Nanobody substitutions against a flavin reductase

The nanobody covers a patch of an actinomycete flavin reductase made up of several strands, the end of a helix and neighboring loops. This surface mixes small nonpolar side chains and exposed backbone with a few charged residues.

Target sequence: MIGTRIDPGILRRVLGQFATGIVVVTAHTDDGLPVGMTVNSFCSVSLEPPLVLFCVSRASRLHPVFTAAPAFAVNVLGEAQRELSLAFARPGLDRFGTLSHRSGAGGVPLLPGALAVVTCTTASVTEAGDHDIVLGRVTELDCDPRSLADPLVFYGGAYRRLASRHADWWTAFS

Starting nanobody: QVQLQESGGGLVQAGGSLRLSCAASGSISRITTMGWYRQAPGKQREFVAISNDKSSNYAGSVKGRFTISRDNAKNTVYLQMNSLEPEDTAVYYCNVDTVNGPYWGQGTQVTVSA

Structure prediction before any mutation:
Amino acid sequence: MIGTRIDPGILRRVLGQFATGIVVVTAHTDDGLPVGMTVNSFCSVSLEPPLVLFCVSRASRLHPVFTAAPAFAVNVLGEAQRELSLAFARPGLDRFGTLSHRSGAGGVPLLPGALAVVTCTTASVTEAGDHDIVLGRVTELDCDPRSLADPLVFYGGAYRRLASRHADWWTAFS
Amino acid sequence: QVQLQESGGGLVQAGGSLRLSCAASGSISRITTMGWYRQAPGKQREFVAISNDKSSNYAGSVKGRFTISRDNAKNTVYLQMNSLEPEDTAVYYCNVDTVNGPYWGQGTQVTVSA
Repeated sequence: MIGTRIDPGILRRVLGQFATGIVVVTAHTDDGLPVGMTVNSFCSVSLEPPLVLFCVSRASRLHPVFTAAPAFAVNVLGEAQRELSLAFARPGLDRFGTLSHRSGAGGVPLLPGALAVVTCTTASVTEAGDHDIVLGRVTELDCDPRSLADPLVFYGGAYRRLASRHADWWTAFS
Repeated sequence: QVQLQESGGGLVQAGGSLRLSCAASGSISRITTMGWYRQAPGKQREFVAISNDKSSNYAGSVKGRFTISRDNAKNTVYLQMNSLEPEDTAVYYCNVDTVNGPYWGQGTQVTVSA
């Protein structure tokens, strides 16, 4: 008797019911080229020590870069940065062509205009099926605590916007 | 508890070379990265180089002149500094990172005279 196998397409659809933000993870290649990769597999892991993770497909051309990098940054995208998300989701290495950037701890590239930036040293890389889990220890944080910009959201396989959360009740009368 | 022992700083003429070293000892969790930062008087600490054995990053101002290397058997990181300039004058700090947090050396003075 053959055991039940999970269909990857159904799995993707079901997991897509979990809404996420969108990040671009950034690092340098061994020879100093800045690279970035759009993911939604970002997760907080621990507060003490401060740990985060993301997942990288073993089929990605950037997999060798992110699994070898001594440091990386997580750039949390705002809703106005949908085109940046699309640019860093494309295959290839040189998505920083004309894009200016600044440097964070460990020399990692930081994207302009990000909603928040989490800079990390790479703590470990763990094989997990067709992806590797990249664990980072947080070394630097950048976020404007007064910012009211909305995040770029991914849900049901599509980019989405936050609705007005608890908008004024009287707005419904206008 | 990790202890870091730095050495190799000193006074050198412009164009000269120095080699810094930093040995980590004590109750060491798995070391993930080792690196170097520097701080000139009146300035913020700035990144110089970092390595995890697979790859290294360098600050743009030192790339091509400085080389970071590690001896994992000795838990030691080195910084070979060539073609030194007066602008490289700073206290150089060793940094060792583990999953449980960073450790910093006491710093070693590098002074580059014109």

All structures and effects on binding here are computational predictions, not measurements. Numbering is sequential along each chain rather than following an antibody scheme. Target residues are marked as such, and all others belong to the nanobody, whose binding loops are CDR1, CDR2 and CDR3. Each variant is made from, and compared with, the running best, initially the starting nanobody.

1. Problem: What does Asp97Asn do in CDR3? Solution: The modelled interface deteriorates sharply. Asp97 hydrogen-bonds to target Thr121 and forms a salt bridge with target Arg137, whereas the variant has no reliable placement on the target. Asparagine is similar in size but neutral, which suggests that the negative charge matters. Asp97 stays.

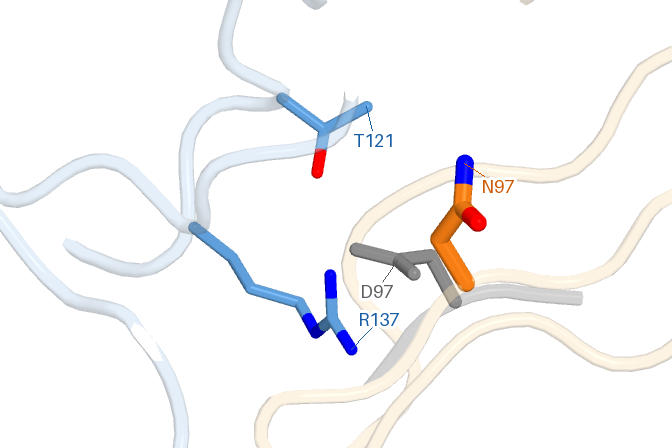
Asp97Asn is shown beside target Thr121 and Arg137, with the old side chain gray, the new one orange and target residues blue. Each close-up shows one of several predicted models, with close polar atoms joined by dashes; the description keeps to bonds found in a majority of the models.

2. Problem: How do Ile50Glu in CDR2 and Thr98Glu in CDR3 fare together? Solution: They are computed to be highly unfavorable and are dropped. Ile50 rests against target Pro70 and Gly106, and the Thr98 backbone hydrogen-bonds to target Arg137. The variant's binding position is uncertain. Burying a charge against proline may be costly, but neither substitution is tested alone.

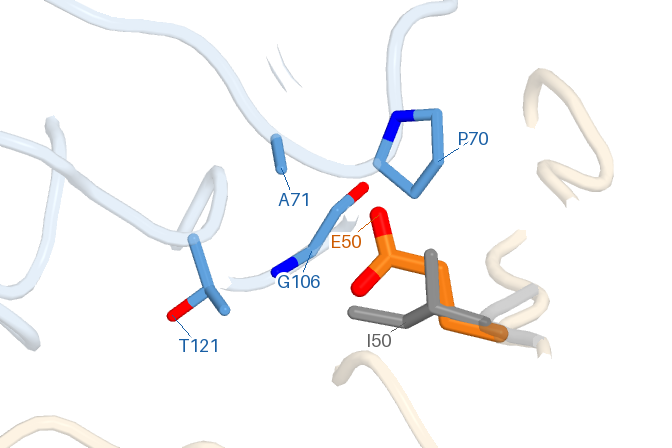
Ile50Glu, overlaid on the earlier design's pose, appears with target Pro70, Ala71, Gly106 and Thr121.

3. Problem: What follows from Asn52Phe in CDR2? Solution: It is predicted to diminish binding greatly, so Asn52 remains. Asparagine hydrogen-bonds to the backbone of target Ala68 and Ala69, at the end of the helix, and touches target Pro70. Phenylalanine yields no dependable pose, plausibly because its larger ring cannot supply those bonds.

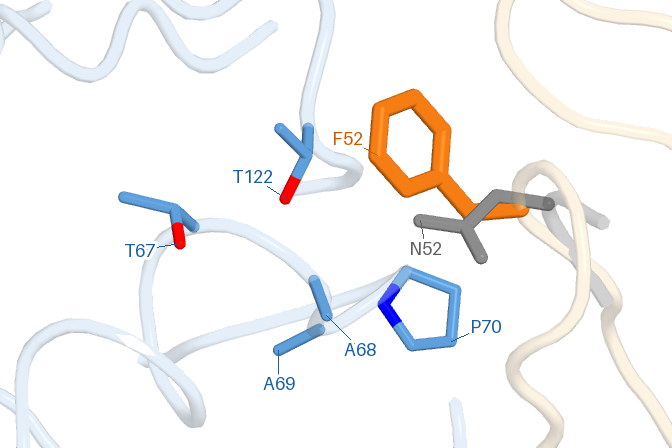
Asn52Phe is drawn with target Ala68, Ala69 and Pro70.

4. Problem: How does Lys54Tyr in CDR2 affect the design? Solution: The modelled interface deteriorates, and Lys54 is retained. Both side chains lean on target Ala68, so the ring gains no new partner. Over in CDR3, Pro102 loses its contact with target Arg137. The local contacts do not explain the decline.

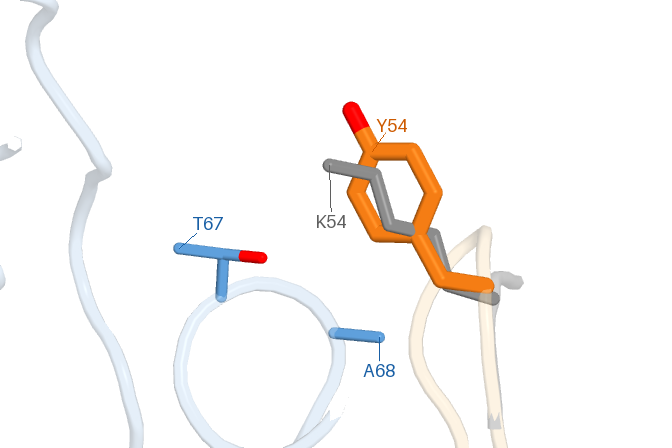
Lys54Tyr sits beside target Thr67 and Ala68.

5. Problem: What comes of pairing Thr32Phe in CDR1 with Asn52Met? Solution: The pair is computed to be strongly unfavorable and is discarded. Before the change, Thr32 touches target Ala123 and Asn52 bonds to the target backbone; afterward, the nanobody cannot be placed with confidence. Methionine, like phenylalanine, lacks the amide of Asn52, although added bulk at position 32 could also be responsible.

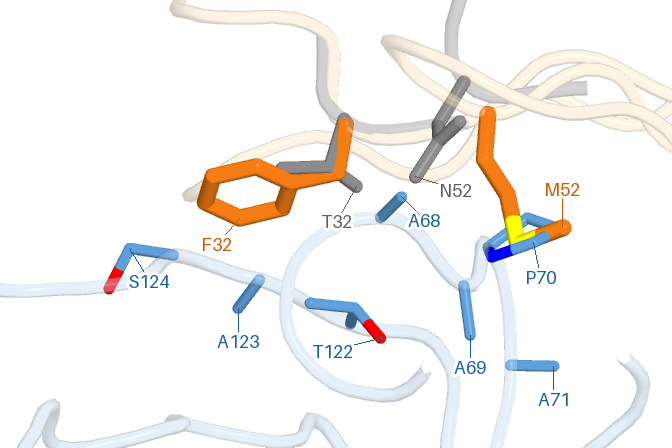
Thr32Phe and Asn52Met are overlaid on the earlier pose near target Ala68, Ala69, Pro70 and Ala123.

6. Problem: What is the effect of Asp97Trp? Solution: It is predicted to diminish binding severely and is not kept. No convincing pose replaces the one in which aspartate engages target Thr121 and Arg137. Tryptophan removes the charge and probably crowds this polar spot on the strands.

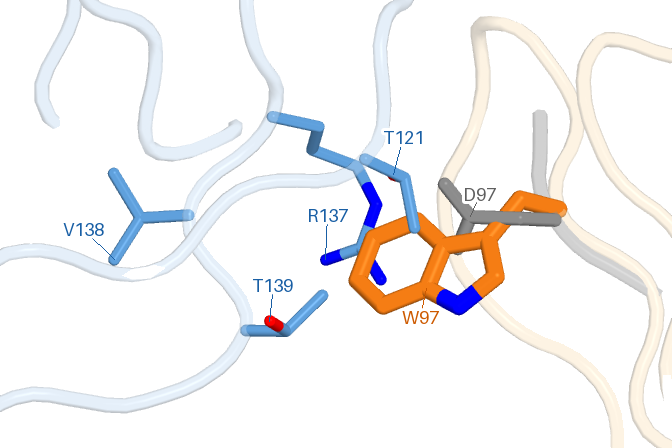
Asp97Trp, superimposed on the earlier pose, is shown with target Thr121, Arg137 and Thr139.

7. Problem: What happens with Asn57Gln in CDR2 plus Asn100Ala in CDR3? Solution: The modelled interface deteriorates, leaving the running best unchanged. Asn57 hydrogen-bonds to the backbone of target Gly106. The longer glutamine bonds to the backbone of target Thr29 instead, touching target His28 as well as Pro70. Position 100 only grazes target Pro49 and Arg137 in either form. The visible change is at 57, but the two effects cannot be separated.

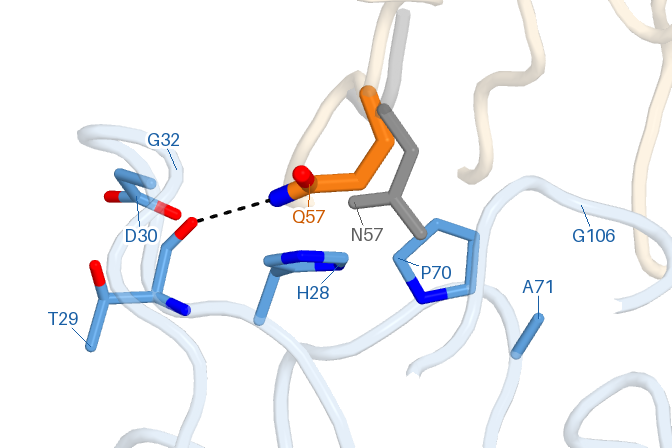
Asn57Gln appears among target His28, Thr29, Pro70 and Gly106.

8. Problem: How does Asn57Ser fare? Solution: It is computed to be very unfavorable, and Asn57 stays. Asparagine reaches target Pro70 and the backbone of target Gly106, while the serine variant has no trustworthy pose. Serine can also form hydrogen bonds, but it may be too short to make them here.

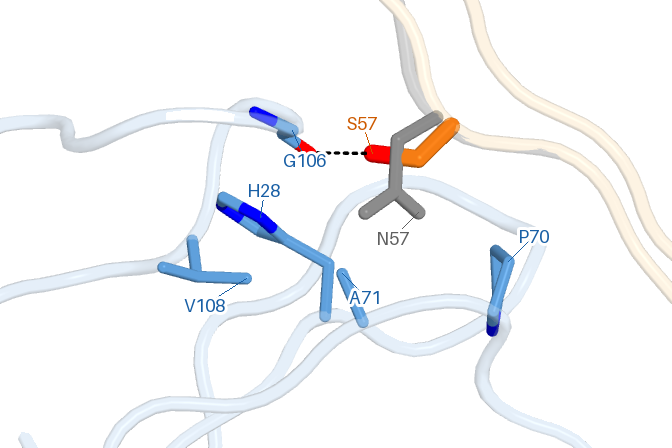
Asn57Ser is drawn with target His28, Pro70 and Gly106.

9. Problem: What does Gly101Ala do in CDR3? Solution: The modelled interface improves, making this variant the running best. Both residues merely brush target Arg137. Elsewhere, Asn57 trades contact with target Pro70 for target His28, and Asp97 stops packing against target Arg137 while keeping the salt bridge. These contacts do not explain the gain; one possibility is that alanine makes the loop less flexible.

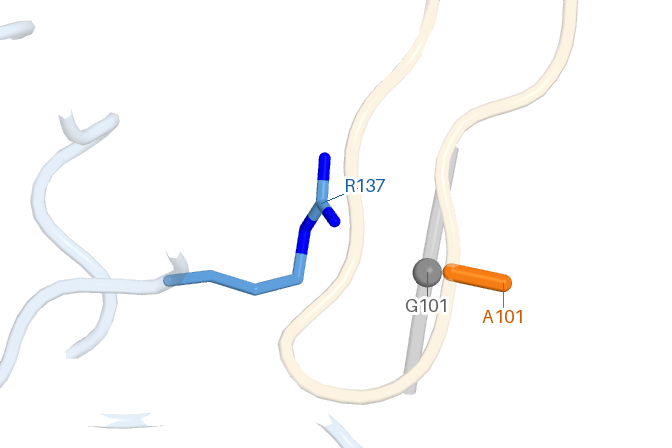
Gly101Ala is shown next to target Arg137.

10. Problem: What results from Ser55Gly and Ser56Lys in CDR2? Solution: Together they are predicted to diminish binding substantially, and both serines stay. Ser55 hydrogen-bonds to target Asp30 and touches target Ala68, while the Ser56 backbone bonds to the same aspartate. The variant cannot be positioned reliably. The missing hydroxyl, a looser loop or the long lysine could each contribute.

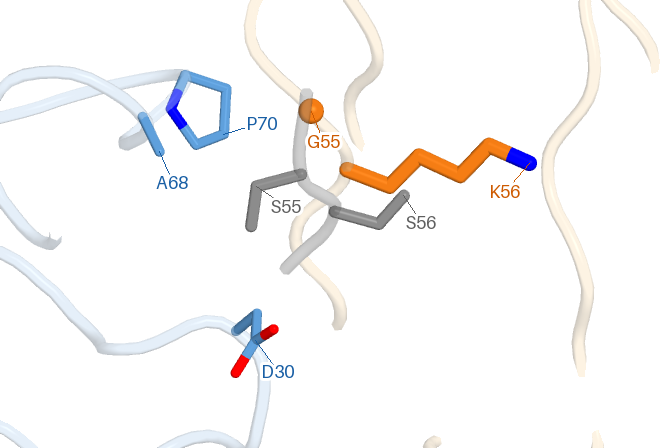
Ser55Gly and Ser56Lys appear with target Asp30, Ala68 and Pro70.

11. Problem: How does the design respond to Thr32Asn with Ser55Met? Solution: The pair is computed to be favorable, and both join the running best. Asn32 keeps the contact with target Ala123 and adds target Thr122. Met55 gives up serine's hydrogen bond but lies across target Thr29, Asp30, Ala68, Ala69 and Pro70, as a long, flexible side chain can. Among other shifts, Asn57 gains a bond to the backbone of target Thr29, and Ser56 loses its bond to target Asp30. Broader packing may outweigh the losses, though neither substitution can take sole credit.

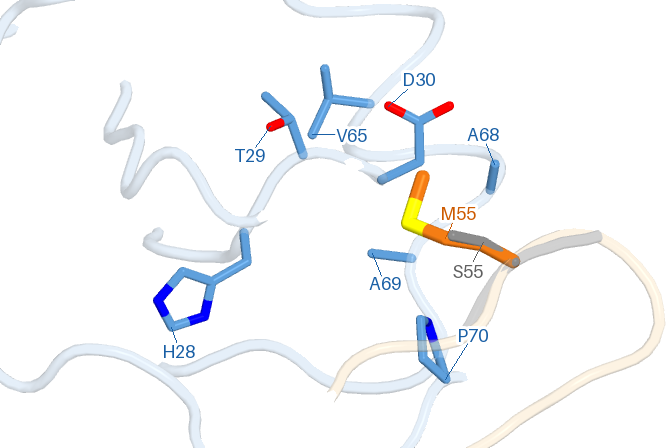
Ser55Met is shown among target Thr29, Asp30, Ala68, Ala69 and Pro70.

12. Problem: What follows from Asp97Gly? Solution: The modelled interface deteriorates, so Asp97 is kept. Glycine makes no lasting contact, forfeiting the bonds to target Thr121 and Arg137. The backbone bond to target Arg137 passes from Thr98 to Val99, which also meets target Leu51. This rearrangement apparently fails to make up for the carboxylate.

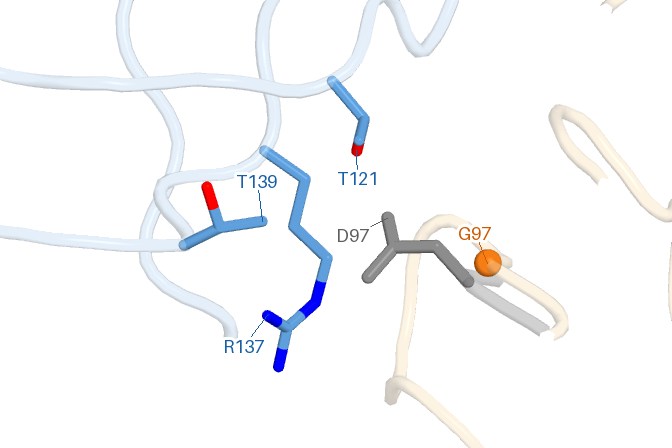
Asp97Gly is drawn beside target Thr121, Arg137 and Thr139.

13. Problem: What does Val99Tyr do in CDR3? Solution: It is predicted to boost binding and is carried forward in the running best. Valine only skims target Pro49, Leu51, Ala123 and Arg137, whereas tyrosine settles against the first three. Its ring probably covers a nonpolar patch that valine is too short to use, and no other contact is lost.

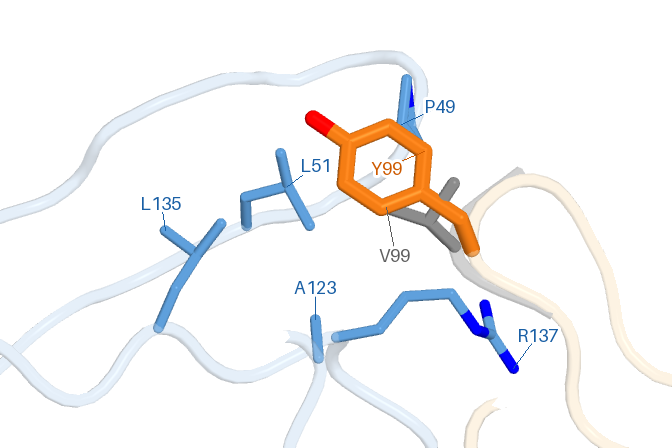
Val99Tyr appears with target Pro49, Leu51, Ala123, Leu135 and Arg137.

14. Problem: How do Met55Ser and Asp97Asn fare together? Solution: The modelled interface deteriorates greatly, and neither is adopted. Ser55 regains its hydrogen bond to target Asp30 but covers less surface than methionine. Asn97 still touches target Thr121, with neither the hydrogen bond to it nor the salt bridge to target Arg137. The nanobody shifts, and Asn32 and Asn57 lose hydrogen bonds too. The earlier Asp97Asn result implicates position 97, though Met55Ser may add to the cost.

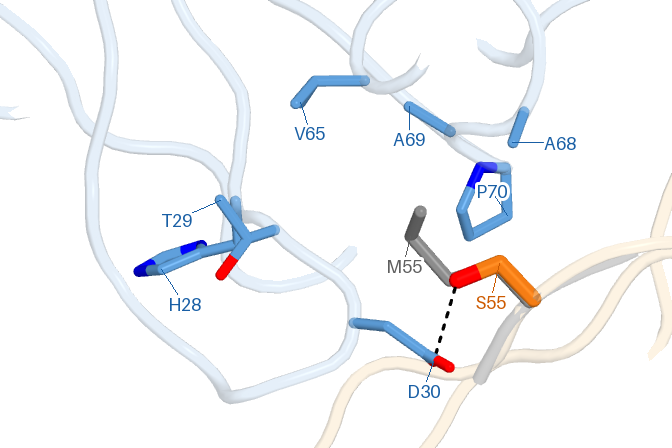
Met55Ser is shown with target Thr29, Asp30, Ala68 and Pro70.

15. Problem: What is the effect of the reversion Asn32Thr? Solution: It is computed to be unfavorable, so Asn32 stays. In the running best, asparagine hydrogen-bonds to target Thr121 and lies against target Thr122 and Ala123. Threonine keeps only the last contact, and Arg30 loses its bond to the backbone of target Ala123, although Tyr99 picks up target Leu135. This isolates a contribution from Asn32, probably through its amide's reach along the strand.

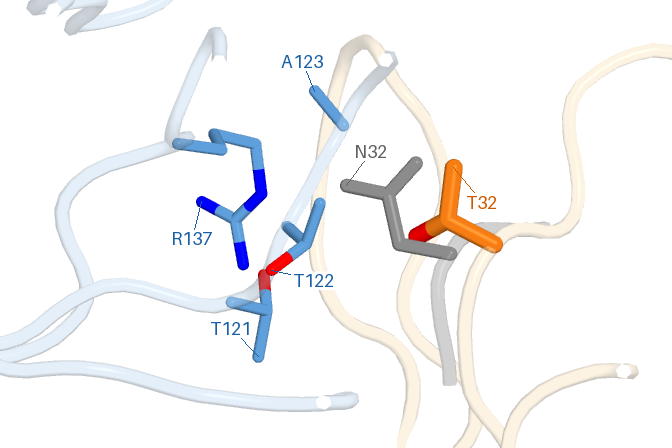
Asn32Thr sits beside target Thr121, Thr122 and Ala123.

16. Problem: What happens when Thr33Ser in CDR1 accompanies Met55Ser? Solution: The pair is predicted to diminish binding and is set aside. Thr33 nestles against target Pro70 and Thr121, while serine, a methyl group smaller, scarcely reaches the latter. Ser55 again exchanges broad packing for a bond to target Asp30, and Asn57 switches its bond from the backbone of target Thr29 to that of target Gly106. Reduced packing is a likely cause, with each position's share unknown.

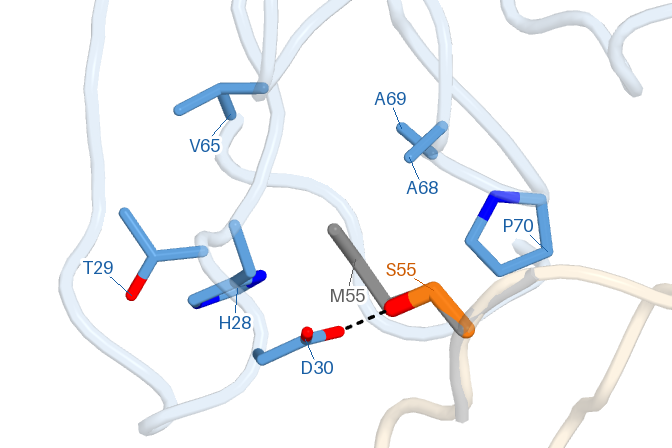
Met55Ser is drawn among target Thr29, Asp30, Ala68, Ala69 and Pro70.

17. Problem: How does Arg30Lys in CDR1 affect the design? Solution: The modelled interface is essentially unchanged, and the running best keeps Arg30. Both residues hydrogen-bond to the backbone of target Ala123, suggesting that either long, positively charged donor can fill the role.

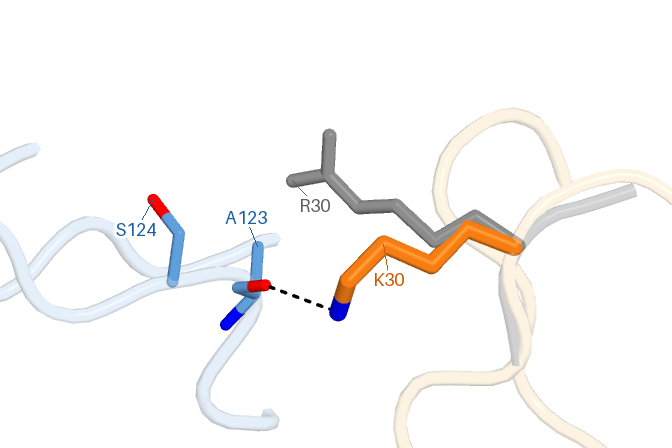
Arg30Lys is shown near target Ala123 and Ser124.

18. Problem: What comes of Asp97Ser? Solution: It is computed to be unfavorable and is not adopted. Serine preserves the hydrogen bond and packing with target Thr121 but cannot form the salt bridge. The backbones of Tyr99 and Asn100 gain bonds to target Arg137, while Asn32 loses its bond to target Thr121 and Tyr99 leaves target Ala123. Neutral hydrogen bonds seem unable to replace the charge pair.

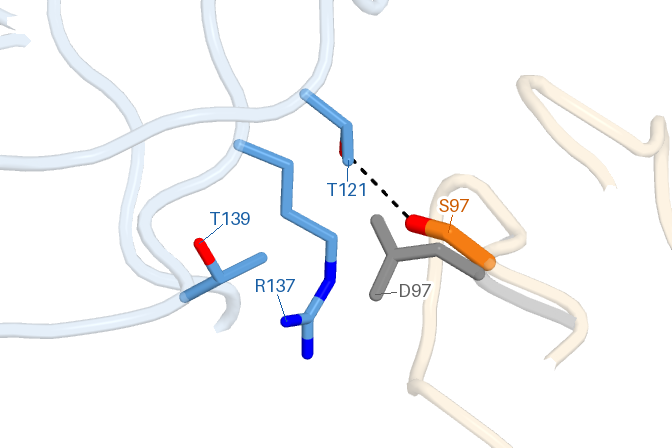
Asp97Ser appears with target Thr121, Arg137 and Thr139.

The overall best is variant 13, carrying Thr32Asn, Ser55Met, Val99Tyr and Gly101Ala. Its interface is modelled with confidence and is computed to be far more favorable than the starting one.

Final nanobody: QVQLQESGGGLVQAGGSLRLSCAASGSISRINTMGWYRQAPGKQREFVAISNDKMSNYAGSVKGRFTISRDNAKNTVYLQMNSLEPEDTAVYYCNVDTYNAPYWGQGTQVTVSA

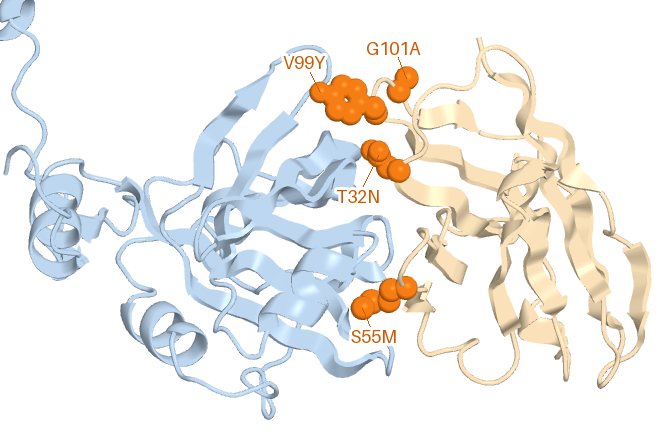
The whole final complex shows the target in pale blue and the nanobody in pale orange, with side chains that differ from the start as orange spheres.

On the target's strands, the predictions favor a negative charge at position 97, where aspartate engages target Arg137 and Thr121. They also favor an aromatic ring at 99 over target Pro49, Leu51 and Ala123, asparagine at 32 along target Thr121 to Ala123, and alanine over glycine at 101. Position 30 accepts arginine or lysine.

Around target Pro70, the favored designs keep Asn52 and Asn57 for hydrogen bonds to exposed backbone. Thr33, Ile50 and Met55 supply packing there, though they are changed only in paired substitutions. Framework residues Tyr37, Phe47 and Lys63 also meet the target but are untested.

The predictions argue against neutral residues at 97, large nonpolar side chains at 52, serine at 57 and tyrosine at 54. Overall, they favor extending packing onto nearby nonpolar surface while preserving the salt bridge and the asparagines that bond to the target's backbone.